# Reading the interface between a minibinder and RsbRD

The target is the N-terminal domain-containing protein of the bacterial RsbT co-antagonist RsbRD: MKEIRAFIRDHRETVLFQWKKESMEMFPEQSRNVMQVKTDPFSNPIPHALGKGIEMLVGDLCEDEENNLEKGLANLGRLLGVQDMPPSQSLSFFFKLRPLVCKLASRKRSKSIFPDDELHELQLWVEQKMLRLFDQFMIHREKIYQMKGDEIKQRNYMLLRKSGQ

The starting minibinder has 89 residues: GEVEVEVEAGGRRIRLRIRAPEPVIERLRRLADEAAANPDPDAYLDAAVDLFVELSIRGLIHFPGPYSMFEKFGIFLKAVREIAARRRR

Predicted complex (target, then binder):
Amino acid sequence: MKEIRAFIRDHRETVLFQWKKESMEMFPEQSRNVMQVKTDPFSNPIPHALGKGIEMLVGDLCEDEENNLEKGLANLGRLLGVQDMPPSQSLSFFFKLRPLVCKLASRKRSKSIFPDDELHELQLWVEQKMLRLFDQFMIHREKIYQMKGDEIKQRNYMLLRKSGQ
Amino acid sequence: GEVEVEVEAGGRRIRLRIRAPEPVIERLRRLADEAAANPDPDAYLDAAVDLFVELSIRGLIHFPGPYSMFEKFGIFLKAVREIAARRRR
Repeated sequence: MKEIRAFIRDHRETVLFQWKKESMEMFPEQSRNVMQVKTDPFSNPIPHALGKGIEMLVGDLCEDEENNLEKGLANLGRLLGVQDMPPSQSLSFFFKLRPLVCKLASRKRSKSIFPDDELHELQLWVEQKMLRLFDQFMIHREKIYQMKGDEIKQRNYMLLRKSGQ
Repeated sequence: GEVEVEVEAGGRRIRLRIRAPEPVIERLRRLADEAAANPDPDAYLDAAVDLFVELSIRGLIHFPGPYSMFEKFGIFLKAVREIAARRRR
């Protein structure tokens, strides 16, 4: 994936900005209006974690030496897992990367559309990172389902006591 | 126990109410103390998520409007900061 990595390195700030911007489209319009990209982590923890996760994903693509991607994905998975969005929506920002990179390369008058084998490698990279985030997401989604199940059992116990008493 | 907190989000003032058993209120106070000690929310994110989810599922936290879970968690963290600030006064 040498040509794609070199291109992303050369346009790192543009790729980061565009990927962060397009990734906010996965949230409802009302949430986007309240949750500005530039807000502090206390005010908008999920856009902050998403932005940090995207920075670490781009760092992995650029082969940065001190890139803690696993911590970034774990934090993002934790925050997304507690939301009321399905995983297909929560992970959808991964699908934005390949089109935005290809569109940016086209605009730079690069004659090369990237080699097919490099585009294939990029897609495999996307799929692998998406599955790693999905694992983190599911850890927290499973906690929520267990807590909901426990609450239903407690509610049913209280109803049975009322009806028998 | 009960905690009522007003915070500003998206240019609006939002009044958040938590009515919960005292052990849960004590967890909230400990989270506020931890947030005051740590400027980086990553340091206490697990405790914050666990408490927010429990409060939400058990119906112990009330938001005054139709907010997404995304917005509710952000408002909750702002409330935690405000609780920490009030305890220092």

The binder meets the target mainly through its second and third helices. Helix 2 lies along target R78, L79 and V82 and reaches M147, K148 and E151. Helix 3 faces target S31, V34, M35 and the stretch from F42 to I46.

All structures here are computed, so every effect on binding is a prediction, not a measurement. Each design is made from, and compared with, the best one so far, called the template.

## 1. G10L

Q: Binder G10 sits in a loop with no lasting target contact. What does G10L do?

A: Predicted binding is about the same. The leucine reaches target V34, but this peripheral hydrophobic contact apparently adds little. The starting sequence remains the template.

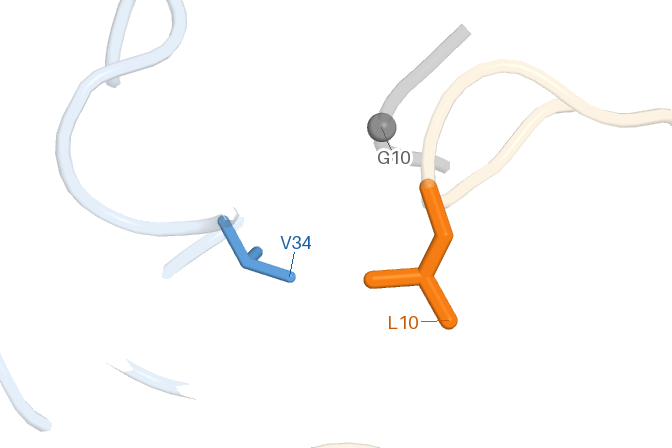
G10L beside target V34, with the old side chain gray, the new one orange and target residues blue. Throughout, dashed lines are the polar contacts of just the one model drawn; a bond that most other predictions lack is treated as absent in the text.

## 2. L77T

Q: Binder L77, in helix 3, rests against target F42 and P45. How does L77T fare?

A: It is a better predicted binder and becomes the template. Threonine keeps both contacts and hydrogen bonds to the backbone of target F42 and S43, although binder E54 and K78 lose contacts. A small side chain with both a methyl and a hydroxyl probably suits this mix of nonpolar rings and exposed backbone.

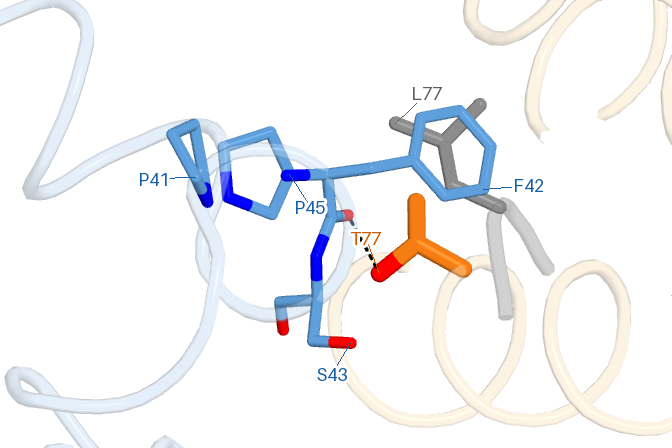
L77T with target P41, F42, S43 and P45.

## 3. I57E

Q: In helix 2, binder I57 lies against target M147, K148 and E151. What follows from I57E?

A: The result is a poorer predicted binder, so I57 stays. The complex cannot be placed reliably, leaving the new contacts unknown. Glutamate plausibly sacrifices hydrophobic packing and brings negative charge near target E151.

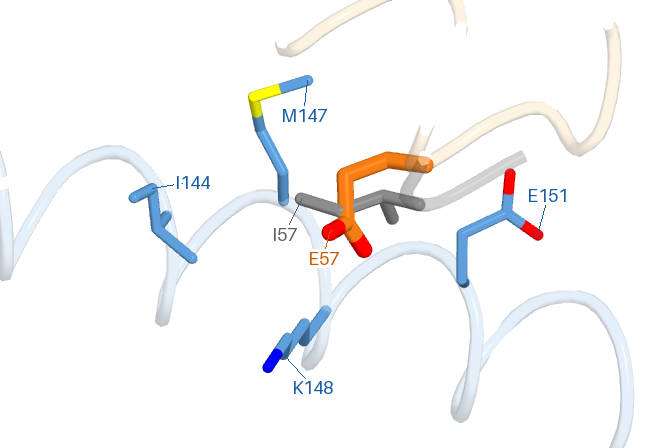
I57E with target I144, M147, K148 and E151.

## 4. R81K

Q: Binder R81, in helix 3, forms a salt bridge with target D40. Does R81K change anything?

A: The design is neither a better nor a poorer predicted binder, and the template stands. Lysine keeps the salt bridge and hydrogen bonds to target S43, so the two basic residues seem interchangeable here.

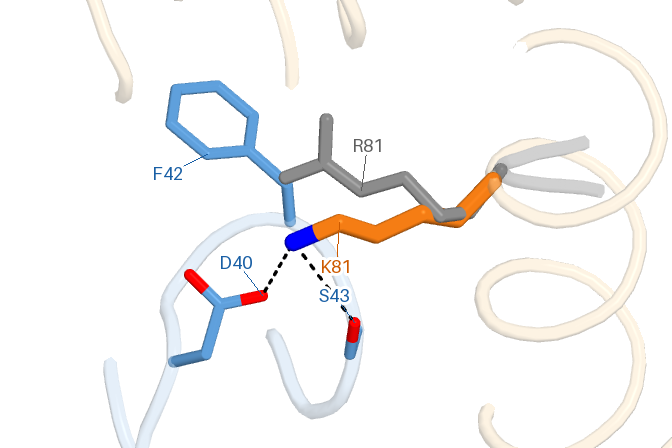
R81K with target D40, F42 and S43.

## 5. S68Q + F70H

Q: Binder S68, in a loop, grazes target S31 and D84. Binder F70, in helix 3, contacts target F27, S31, M35 and I46, and makes a backbone hydrogen bond with Q83. What does S68Q + F70H do?

A: The pair gives a better predicted binder, and both replacements enter the template. Glutamine still only brushes its neighbors. Histidine gives up target I46 but keeps the other contacts, leans against Q83 and hydrogen bonds to S31. Binder K78 also gains a backbone hydrogen bond with target S43, while binder D42 loses its bond to target N75. A polar ring may suit this partly polar pocket, but neither replacement can be credited alone.

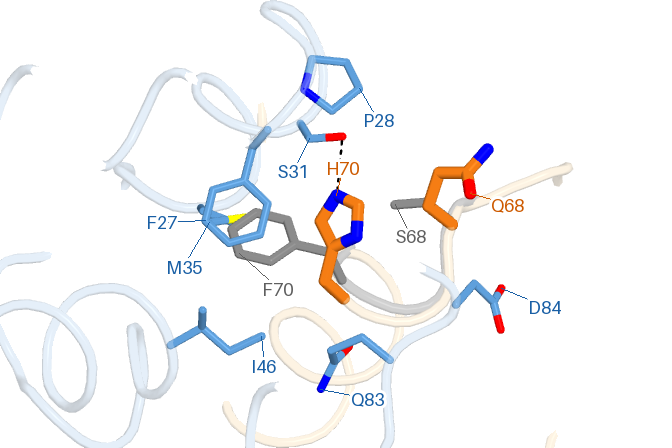
S68Q + F70H with target F27, P28, S31, M35, I46, Q83 and D84.

## 6. A35S

Q: Binder A35, in helix 1, touches target F42. What is the effect of A35S?

A: Predicted binding holds level, and A35 is retained. Serine hardly meets the ring, but binder P39 and Y44 make new contacts with that residue as A48 and T77 lose some. These shifts may offset one another.

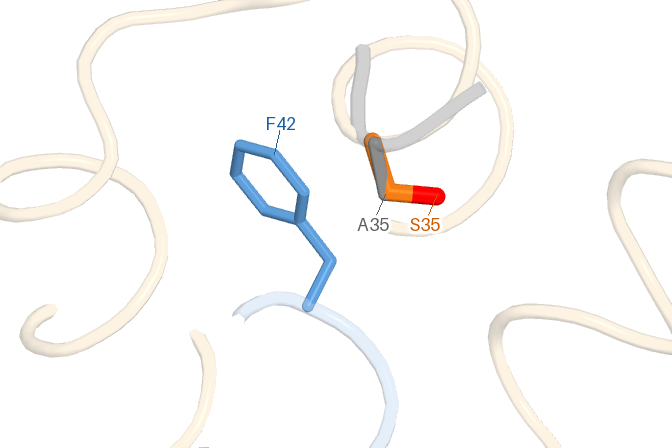
A35S beside target F42.

## 7. T77L

Q: Binder T77 contacts target F42 and P45 and hydrogen bonds to the F42 backbone. With Q68 and H70 now in the binder, what does T77L do?

A: Restoring leucine makes a poorer predicted binder, so threonine stays. Leucine touches only target P45, and binder K78 loses its bond to the backbone of target S43. The bulkier residue, lacking a hydroxyl, seems to seat this part of the helix less well.

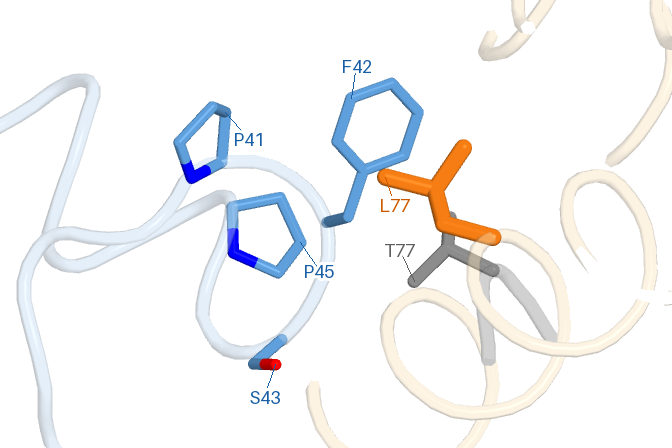
T77L with target P41, F42, S43 and P45.

## 8. F73I

Q: The ring of binder F73, in helix 3, meets target P45, I46 and L79. How does F73I compare?

A: It is a comparable predicted binder and is not carried forward. Isoleucine keeps only target P45, while binder D42 gains a hydrogen bond to target H48. The contacts do not clearly explain why losing the ring costs so little.

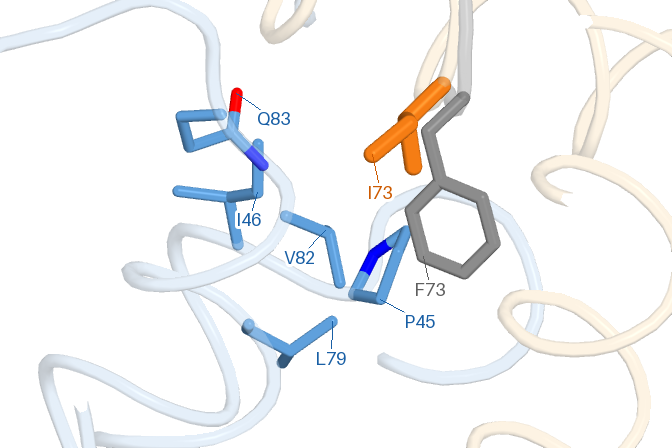
F73I with target P45, I46, L79, V82 and Q83.

## 9. T77D

Q: Binder T77 sits against target F42 and P45, bonded to the F42 backbone. What happens with T77D?

A: Aspartate yields a far poorer predicted binder and is discarded. No dependable binding arrangement emerges. A likely reason is that a carboxylate is costly to bury and cannot donate a hydrogen bond to a backbone carbonyl.

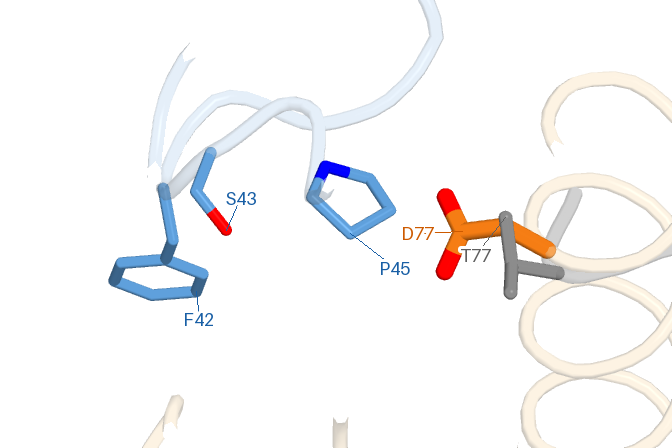
T77D with target F42, S43 and P45.

## 10. D42N + I57R

Q: In helix 2, binder D42 skims target H48 and N75, while binder I57 contacts target M147, K148 and E151. What comes of D42N + I57R?

A: This is a far poorer predicted binder, and neither replacement is kept. Its position on the target is uncertain. Arginine may disrupt a hydrophobic contact and repel target K148, though its effect is not separated from that of D42N.

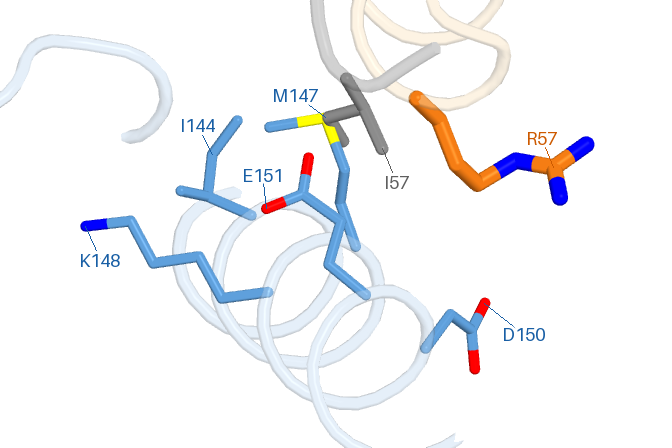
I57R with target I144, M147, K148, D150 and E151.

## 11. R81L

Q: Binder R81 pairs with target D40 and also touches target F42. What does R81L do?

A: Predicted binding barely moves, leaving the template as it is. Leucine loses the salt bridge and lies against target F42 and S43. Since lysine is also tolerated, this position appears to accept either a charge pair or nonpolar packing.

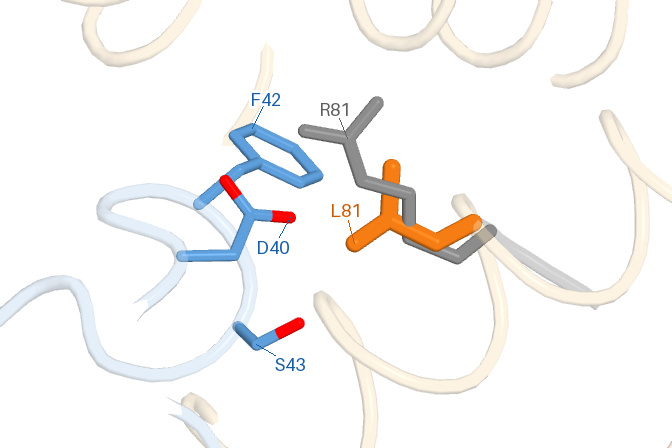
R81L with target D40, F42 and S43.

## 12. D42N + I57V

Q: Binder D42 lightly touches target H48 and N75, and binder I57 meets target M147, K148 and E151. How does D42N + I57V fare?

A: A poorer predicted binder results, and both replacements are dropped. Valine keeps the same partners, asparagine grazes target A49, K52 and N75, and binder A48 and T77 lose target F42. Either replacement could be responsible. Because design 10 shares D42N, its larger loss suggests that position 57 tolerates arginine less well than valine.

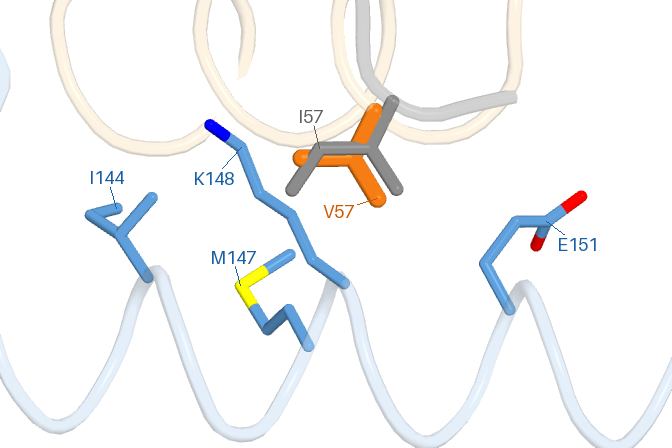
I57V with target I144, M147, K148 and E151.

## 13. Q68D

Q: Binder Q68 makes only glancing contact with target S31 and D84. What is the effect of Q68D?

A: The design is a poorer predicted binder, so Q68 remains. Aspartate sits close to target D84, and the like charges probably repel. Even a position with little direct contact can feel a nearby charge.

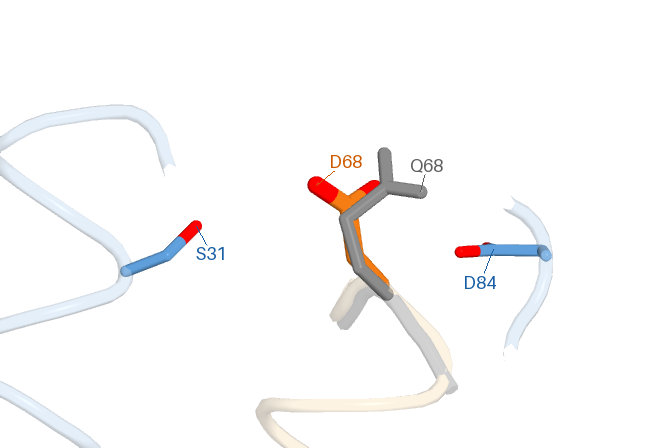
Q68D with target S31 and D84.

## 14. D46E

Q: Binder D46, in helix 2, lies against target R78 and forms a salt bridge with it. What does D46E change?

A: The two designs are similar predicted binders, and D46 is kept. Glutamate still touches target R78 but lacks the salt bridge. Binder T77 loses target F42, while binder I57 gains target I144. This exact charge pairing seems dispensable, although both residues tested are acidic.

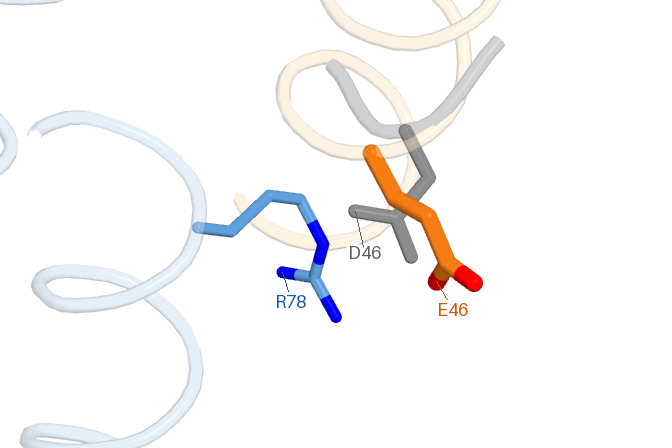
D46E beside target R78.

## 15. T77R

Q: Binder T77 touches target P45 and both the side chain and backbone of target F42. What follows from T77R?

A: Arginine makes a far poorer predicted binder, and T77 stays. The model finds no trustworthy placement. A long, charged side chain is probably hard to accommodate here. Together with leucine and aspartate, it points to a need for something small, polar and uncharged.

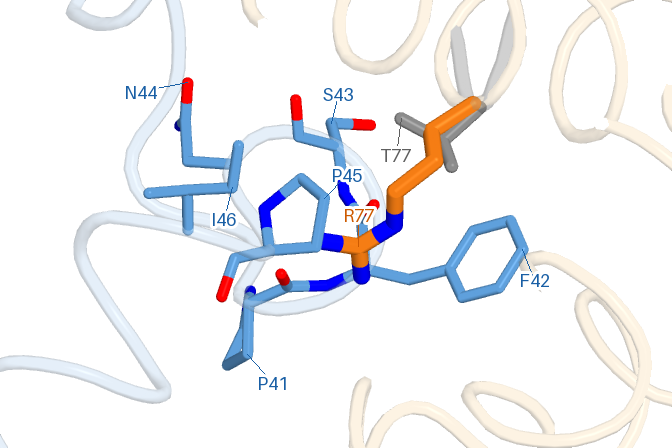
T77R overlaid on the template's pose, with target P41, F42, S43, N44, P45 and I46.

## 16. A48L

Q: Binder A48, in helix 2, contacts target F42. How does A48L compare?

A: There is no clear change in predicted binding, and alanine is retained. Leucine only brushes target P45. Binder P41 and T77 lose target F42, while binder A9 and G10 gain contacts with target V34 and N33. The extra bulk seems to redistribute contacts without a net benefit.

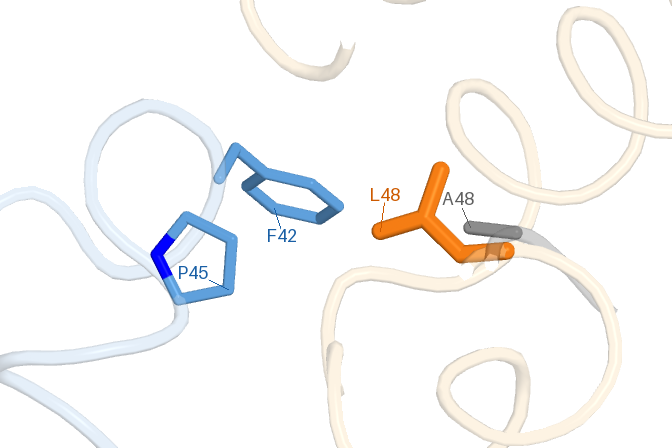
A48L with target F42 and P45.

## 17. K78R

Q: Binder K78, in helix 3, lies against target V37 and S43 and hydrogen bonds to the S43 backbone. What does K78R do?

A: It produces a far better predicted binder and becomes the template. Arginine keeps those contacts and adds hydrogen bonds to the backbone of target V34 and M35. Binder E8, Y67 and H70 also gain contacts with target V37, V34 and D84, respectively, while a few others are lost. The broad guanidinium group can probably bridge backbone carbonyls that lysine cannot reach together.

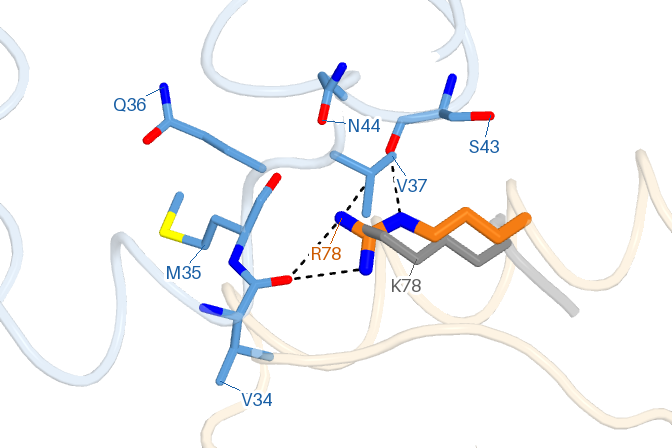
K78R with target V34, M35, Q36, V37, S43 and N44.

## What this target wants

The best design overall carries S68Q + F70H + L77T + K78R and is a far better predicted binder than the start: GEVEVEVEAGGRRIRLRIRAPEPVIERLRRLADEAAANPDPDAYLDAAVDLFVELSIRGLIHFPGPYQMHEKFGIFTRAVREIAARRRR

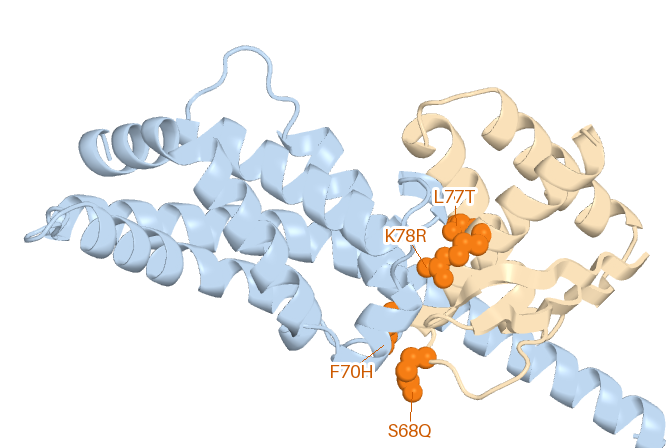
The final complex, with the target pale blue, the binder pale orange and side chains that differ from the start shown as orange spheres.

The predictions favor hydrogen bonds from helix 3 to the target's exposed backbone. Binder position 78 does best with arginine, which links target V34, M35 and S43. Position 77 favors small, neutral threonine beside target F42 and P45. Its fit may matter as much as its hydrogen bond, which some designs lose without penalty. Binder H70, near target S31, Q83 and D84, is favored in combination with Q68.

Along helix 2, the modelled interface rests on nonpolar binder L45, V49, V53 and I57, which run from target L79 and V82 to M147. Of these, only position 57 is varied, and no design improves on its isoleucine. Acidic binder D46 and D50 pair with target R78. Binder positions 10, 35, 46, 48, 73 and 81 tolerate the replacements tried, without gain.

The predictions argue against bulk or charge at binder position 77, a charged side chain at 57, and an acidic one at 68, next to target D84.